# Designing a minibinder against a DNA-binding protein

The target is a DNA-binding protein, or possibly one domain of one.

Target sequence: MITNKLKSILALKGLTFADYARKLEIKPQSLQTKAKKNAYKISDLIEFCELTETKLSITDENNKIIIEFNKDDLL

The binder is a 77-residue miniprotein.

Starting sequence: SNEDDKLILIITDKDSAEQAGAKARNVLAEAKKTGKAVEVELVVGGETETKTAYSLEDILLIIIWAIINFLAAKKNQ

Predicted structure:
Amino acid sequence: MITNKLKSILALKGLTFADYARKLEIKPQSLQTKAKKNAYKISDLIEFCELTETKLSITDENNKIIIEFNKDDLL
Amino acid sequence: SNEDDKLILIITDKDSAEQAGAKARNVLAEAKKTGKAVEVELVVGGETETKTAYSLEDILLIIIWAIINFLAAKKNQ
């Protein structure tokens, strides 16, 4: 389920699941395993957002950002 | 790891969203800088749920858990 949302965003940006595997620096088979098991780490999602030029955040019901995560949180 | 050097994040249903977010951001930044474990205490309706994480990945996860449950508690008020 979450994998379908990620693939939809990649398609909108002209990117592929292989591009995502390269961003994560893992083999495509390893990414396929993550996708099947719904085993994405938060760090995988941060890297996804960097690749796709989107934001990873938690918002309240009024869409106010409570906290936003980015690559600096990983370094 | 040294359990006595844990950073403590307390999020309560009395926090504003801004306060909860700022506290979480500050603890995450300090955890990254110091390499310390993080203990998160979520206080809702006088009940406390506690989680501890030792890796940066798990620290991110328990912070997200705390913010999501904080928001659920606020919505049910």

The site combines hydrophobic residues from a target helix (I42, I46) and strands (I58, I66, I67, F69) with polar borders: K41 and S43 on one side, and the acidic D72 and D73 leading into the terminal L74 and L75. The binder faces it with helices 1 and 2.

Nothing here was measured at the bench; the structures and all effects on binding are a model's predictions. Each variant is built on the running best and compared with it.

## The faces of the two helices

The first variant is E57→R in binder helix 2. The glutamate packs against target K41 and I42, and hydrogen-bonds to the backbone of I42 and S43 and to the S43 side chain. The swap is predicted to be harmful. The binder settles in a different pose, where R57 merely grazes target N63. A carboxylate suits backbone NH groups at the start of a helix, whereas arginine probably cannot replace it and may be repelled by K41.

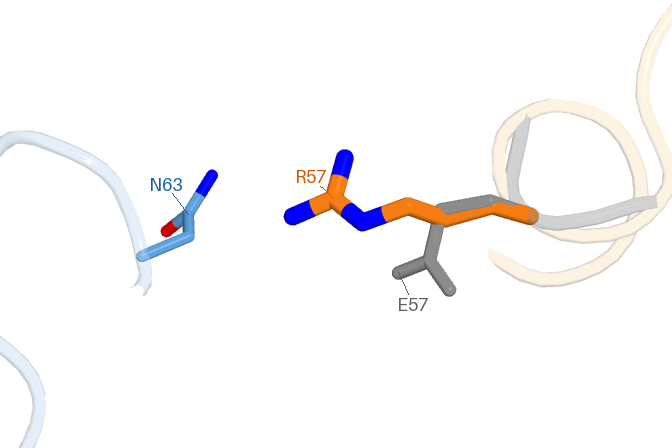
Binder E57→R near target N63, with the old side chain gray, the new one orange and target residues blue. Dashes in these pictures mark polar contacts in a single prediction; the text goes by what most predictions agree on, which may be fewer bonds.

The next variant combines L60→K, I67→P and K75→V, all in helix 2. Binder L60 rests on target I42 and F69, binder I67 on target I58 and I66, and K75 has no steady partner. The result is a large predicted loss, and the model cannot place the binder reliably. A buried charge and a helix-breaking proline are both plausible causes.

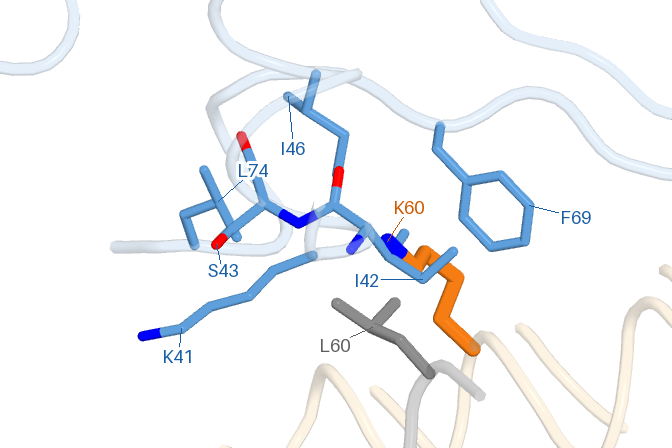
Binder L60→K with target K41, I42, S43, I46, F69 and L74.

L28→K, K32→W and I64→V span both helices. Binder L28 lies against target F69 and D73, K32 packs on L75 and hydrogen-bonds to the backbone of D72 and L75, and binder I64 meets target I42, I58 and F69. This variant is expected to be a much weaker binder. No dependable pose emerges, so one can only suspect the charge beside F69, the bulky tryptophan or a cavity left by valine.

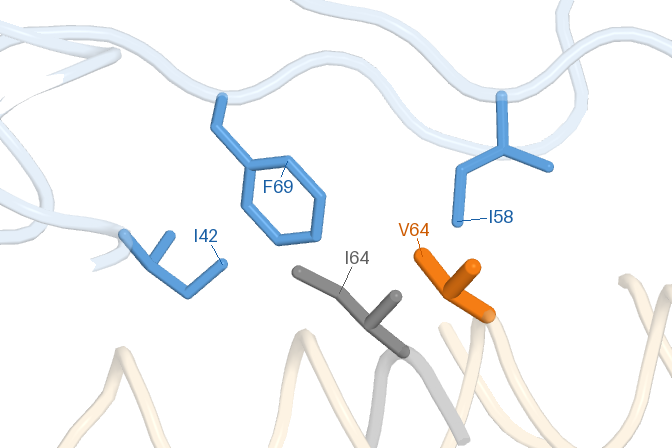
Binder I64→V with target I42, I58 and F69.

Another variant carries R25→A, L61→H and K75→L. Binder R25 packs on target I67, hydrogen-bonds to the E68 backbone and forms a salt bridge with D73; binder L61 touches target I42, and K75 makes no lasting contact. Together the swaps are predicted to be very harmful, leaving the pose uncertain. Alanine can supply none of the arginine's polar bonds, although histidine beside I42 may also contribute.

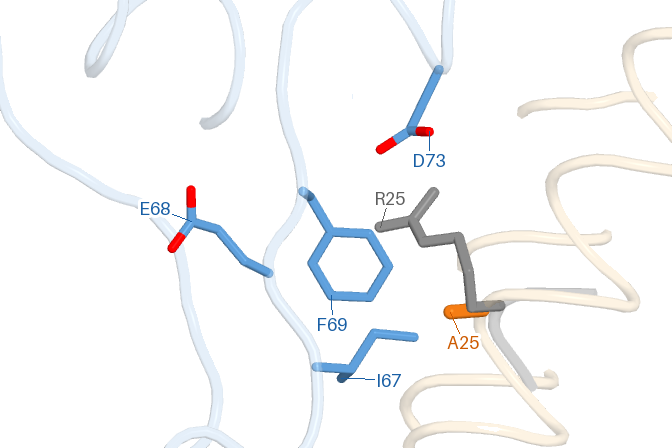
Binder R25→A with target I67, E68, F69 and D73.

## Around the hydrophobic patch

E47→K changes a residue of binder strand 3 with no steady target contact, and its companion L61→M changes the leucine on target I42. The pair gives a predicted gain and becomes the running best. M61 still packs on I42, while K47 finds no partner. Methionine's flexibility or the more positive surface might help, but the contacts do not explain the gain.

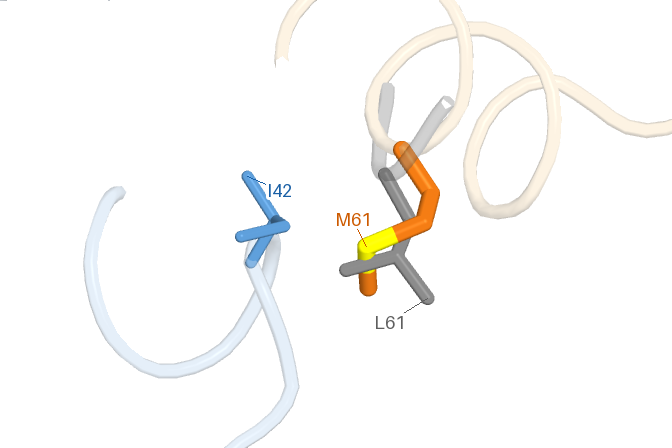
Binder L61→M beside target I42.

R25→K, L60→A and I64→L come next. They alter the binder arginine that holds target I67, E68 and D73, and the hydrophobic pair covering target I42 and F69, of which I64 also reaches I58. A large loss is predicted, with no well-defined complex. Alanine probably leaves a gap and leucine may fit differently from isoleucine, but the effects cannot be separated from that of the lysine.

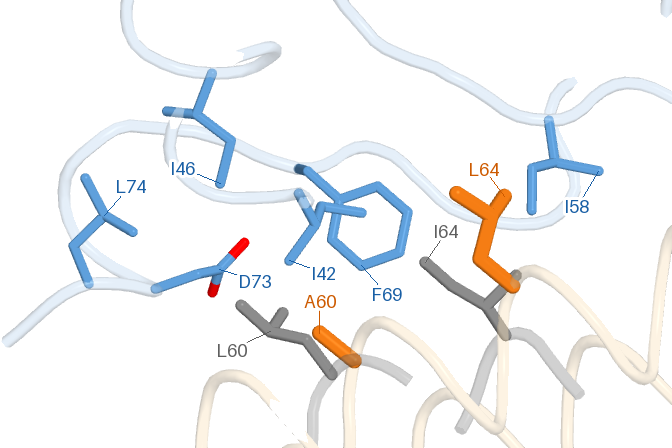
Binder I64→L and L60→A with target I42, I46, I58, F69, D73 and L74.

G21→M stands alone, at a glycine in binder helix 1 that only brushes target I66 and I67. It is predicted to be severely harmful. The binder no longer has a reliable placement. The glycine probably lets the helix lie close to the target strand, leaving no room for a long side chain.

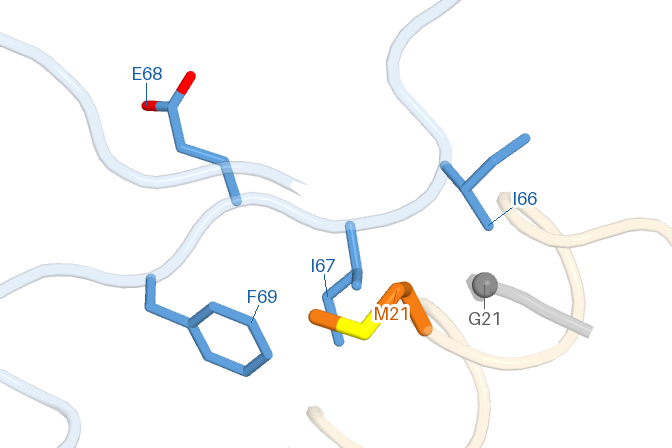
Binder G21→M with target I66, I67, E68 and F69.

L56→R replaces a helix 2 leucine that, in the running best, makes only glancing contact with target D73 and L74. The swap is predicted to be helpful and is carried forward. R56 hydrogen-bonds to the D73 backbone; elsewhere, binder I67 gains contact with target I67, and binder L28 loses D73. A long, positive hydrogen-bond donor plausibly suits this acidic end of the target better than leucine does.

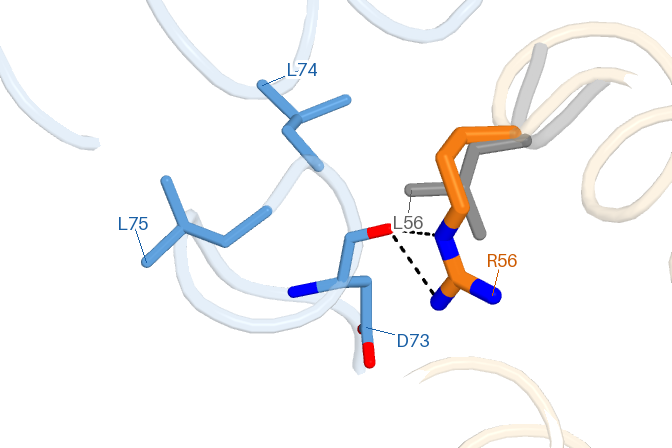
Binder L56→R with target D73, L74 and L75.

The following variant joins K32→R, E57→W and L71→T. Binder K32 packs on target L75, E57 engages target K41, I42 and S43, and L71 lies on target D60 and I66. A much weaker binder is expected, and its position is unresolved. Loss of the carboxylate is a likely contributor, given the earlier E57→R, though threonine also offers I66 less hydrophobic surface.

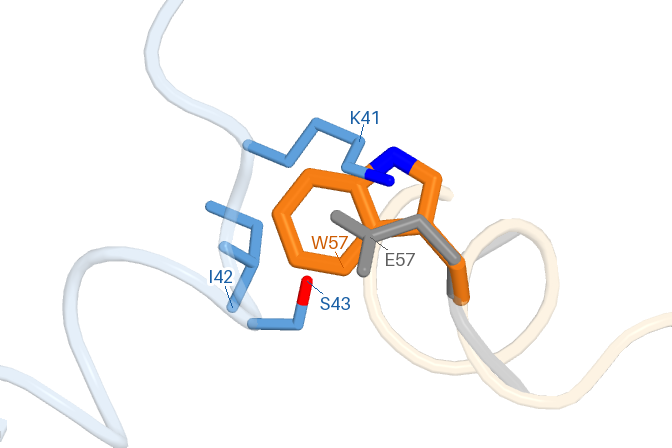
Binder E57→W with target K41, I42 and S43.

## The outer surface and polar borders

K6→E in binder strand 1 and D13→P in a binder loop change residues without steady target contacts. The pair is predicted to be harmless but no improvement, and is not kept. Neither new residue reaches the target. Binder I67 loses target I66 and I67, and binder L71 loses D60, which suggests that these peripheral contacts matter little.

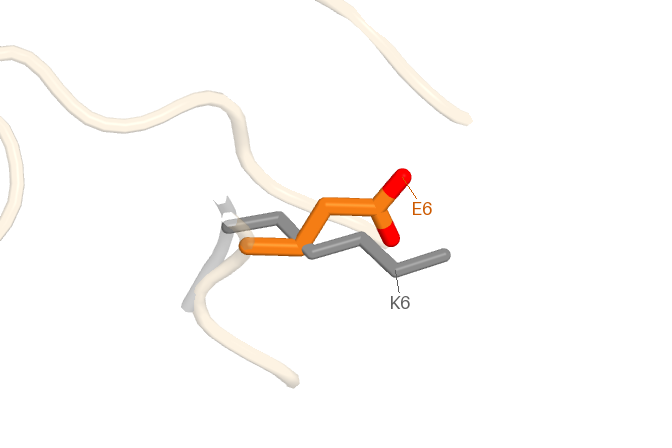
Binder K6→E, with no target residue close enough to draw.

A72→K alters a helix 2 alanine that likewise has no lasting partner. Predicted binding is essentially unchanged, and the running best stays. The lysine probably faces solvent, and a new contact between binder I68 and target I58 brings no evident benefit.

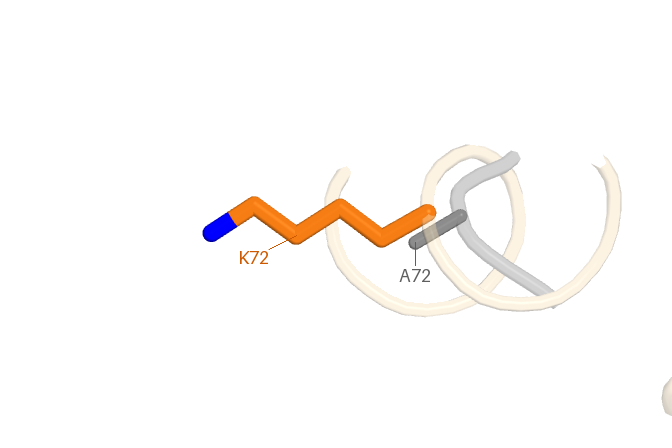
Binder A72→K, with no target residue close enough to draw.

R25→Q and E57→R address both polar borders, where binder R25 holds target I67, E68 and D73, and E57 holds target K41, I42 and S43. The predicted loss is large, and no trustworthy pose is found. E57→R alone gave a smaller loss on the starting design, so removing the salt bridge to D73 probably adds to the damage.

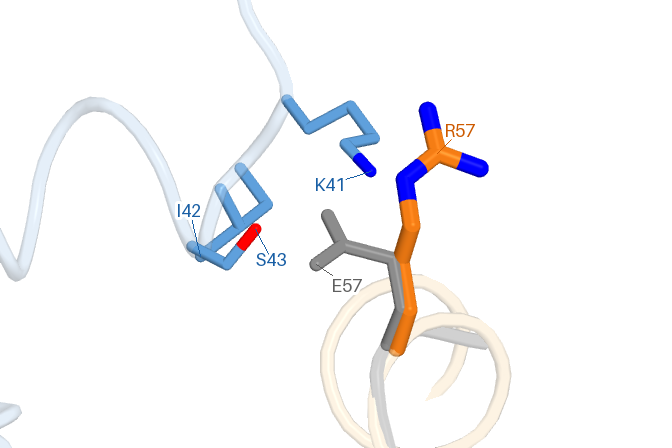
Binder E57→R with target K41, I42 and S43.

R25→K returns, this time with R56→I. Besides the links from binder R25 to target I67, E68 and D73, this puts in play the hydrogen bond from R56 to the D73 backbone. The variant is expected to be a weaker binder. K25 preserves the arginine's contacts, while I56 trades the hydrogen bond for packing on target L74. Binder L28 regains D73 and K32 packs on D72 and D73, without making up the difference. Position 56 is the likelier cause, although lysine may also hold less firmly than arginine.

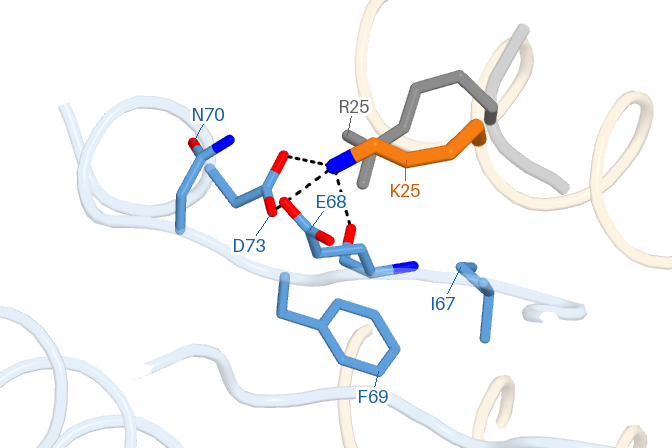
Binder R25→K with target I67, E68, F69, N70 and D73.

S55→D changes the loop just before binder helix 2, where the serine has no steady target contact. The swap is predicted to be neutral and is set aside. The aspartate also stays clear of the target, and binder I67 loses target I67 at no apparent cost.

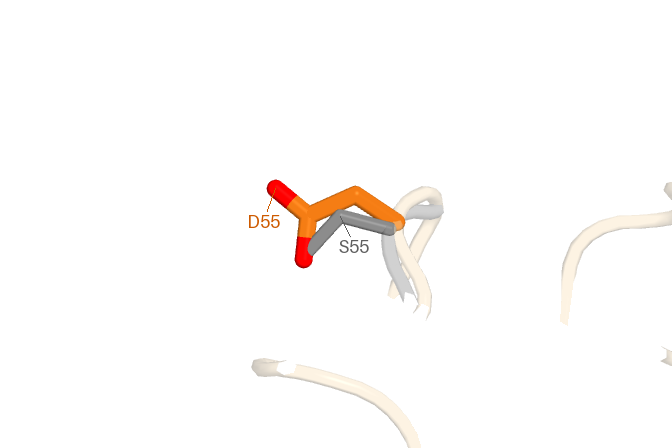
Binder S55→D, with no target residue close enough to draw.

## The centre and its rim

E57→L and L60→I alter neighbours on binder helix 2: the glutamate bonded to target I42 and S43, and the leucine on target I42 and F69. These swaps are predicted to be very harmful, and the model settles on no clear pose. Leucine cannot accept the glutamate's hydrogen bonds, and the branching of isoleucine may disturb the packing as well.

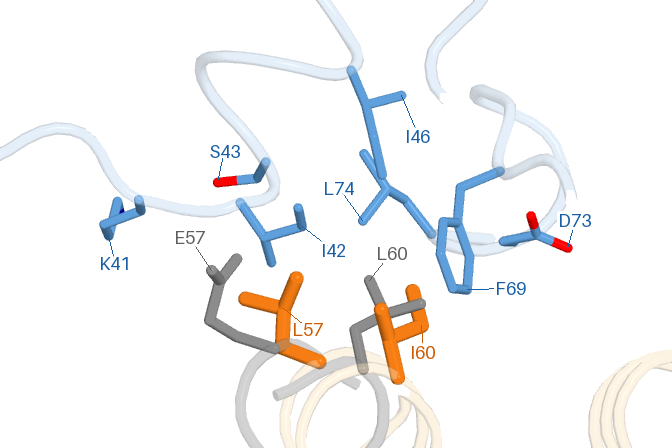
Binder L60→I and E57→L with target K41, I42, S43, I46, F69, D73 and L74.

D13→P and A72→K reappear, joined by A29→K in helix 1. None of these binder positions has a steady target contact. The combination yields a predicted gain and becomes the running best. The new residues stay off the target, but binder E18 now packs on target K64 and K32 hydrogen-bonds to the L74 backbone. Binder I67 again loses target I66 and I67, and L71 loses D60. Greater positive charge near the acidic parts of the site, or a stiffer loop, could be responsible; no single swap can be credited.

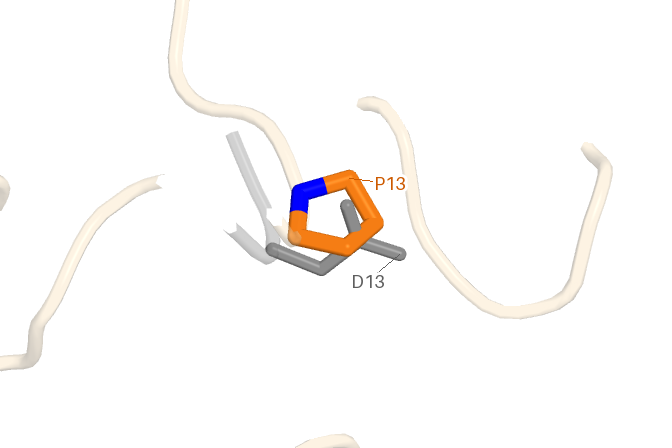
Binder D13→P, with no target residue close enough to draw.

P13→D and R56→L restore two starting residues. Binder P13 is away from the target, whereas R56 hydrogen-bonds to the target D73 backbone and packs on L75. A large predicted loss follows. L56 packs on target L74 instead, and D13 contacts nothing steadily. Binder L28 picks up D73 and K32 picks up packing on D72, but K32 loses its bond to L74 and E57 its packing on I42. This agrees with the earlier preference for arginine at 56, though the loop swap may share the blame.

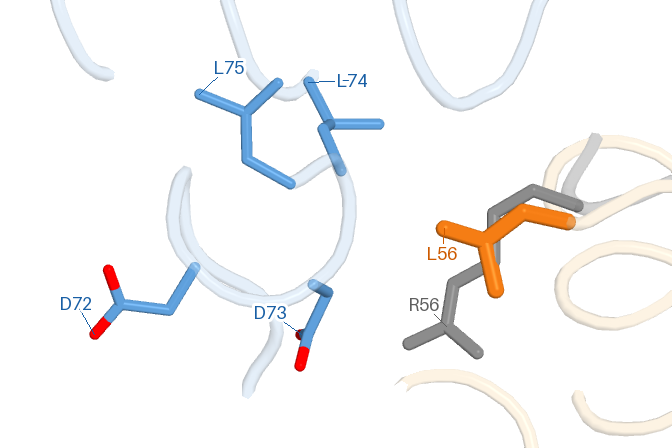
Binder R56→L with target D72, D73, L74 and L75.

## The complex as a whole

The best design overall carries D13→P, A29→K, E47→K, L56→R, L61→M and A72→K. It is expected to be a much stronger binder than the start, and its interface is predicted with confidence.

Final sequence: SNEDDKLILIITPKDSAEQAGAKARNVLKEAKKTGKAVEVELVVGGKTETKTAYSREDILMIIIWAIINFLKAKKNQ

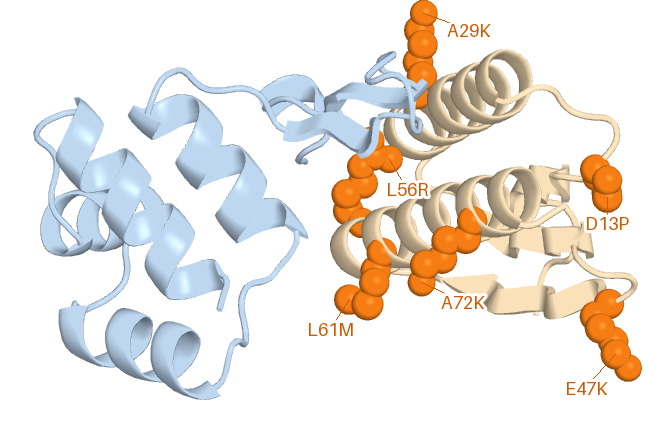
The final complex, with the target pale blue, the binder pale orange and side chains that differ from the start as orange spheres.

The predictions favor a hydrophobic centre, with binder L28, L60 and I64 covering the patch formed by target I42, I58 and F69, and A17, I67, I68 and L71 extending it over target I58 and I66. Variants that reshape or charge the centre all fare badly, though each includes other swaps. Binder position 21 appears to need minimal bulk, and methionine is accommodated at 61.

At the borders, the predictions favor glutamate at binder 57 against target I42 and S43, and positive side chains toward the target's acidic end: R25 for E68 and D73, K32 for the D72 and L74 backbone, and R56 for the D73 backbone. Added lysines on the outer surface accompany predicted gains, but only in combination with other swaps. The changes to avoid are replacing E57, neutralizing position 25, putting a hydrophobic residue at 56, crowding G21 and, probably, placing proline within helix 2.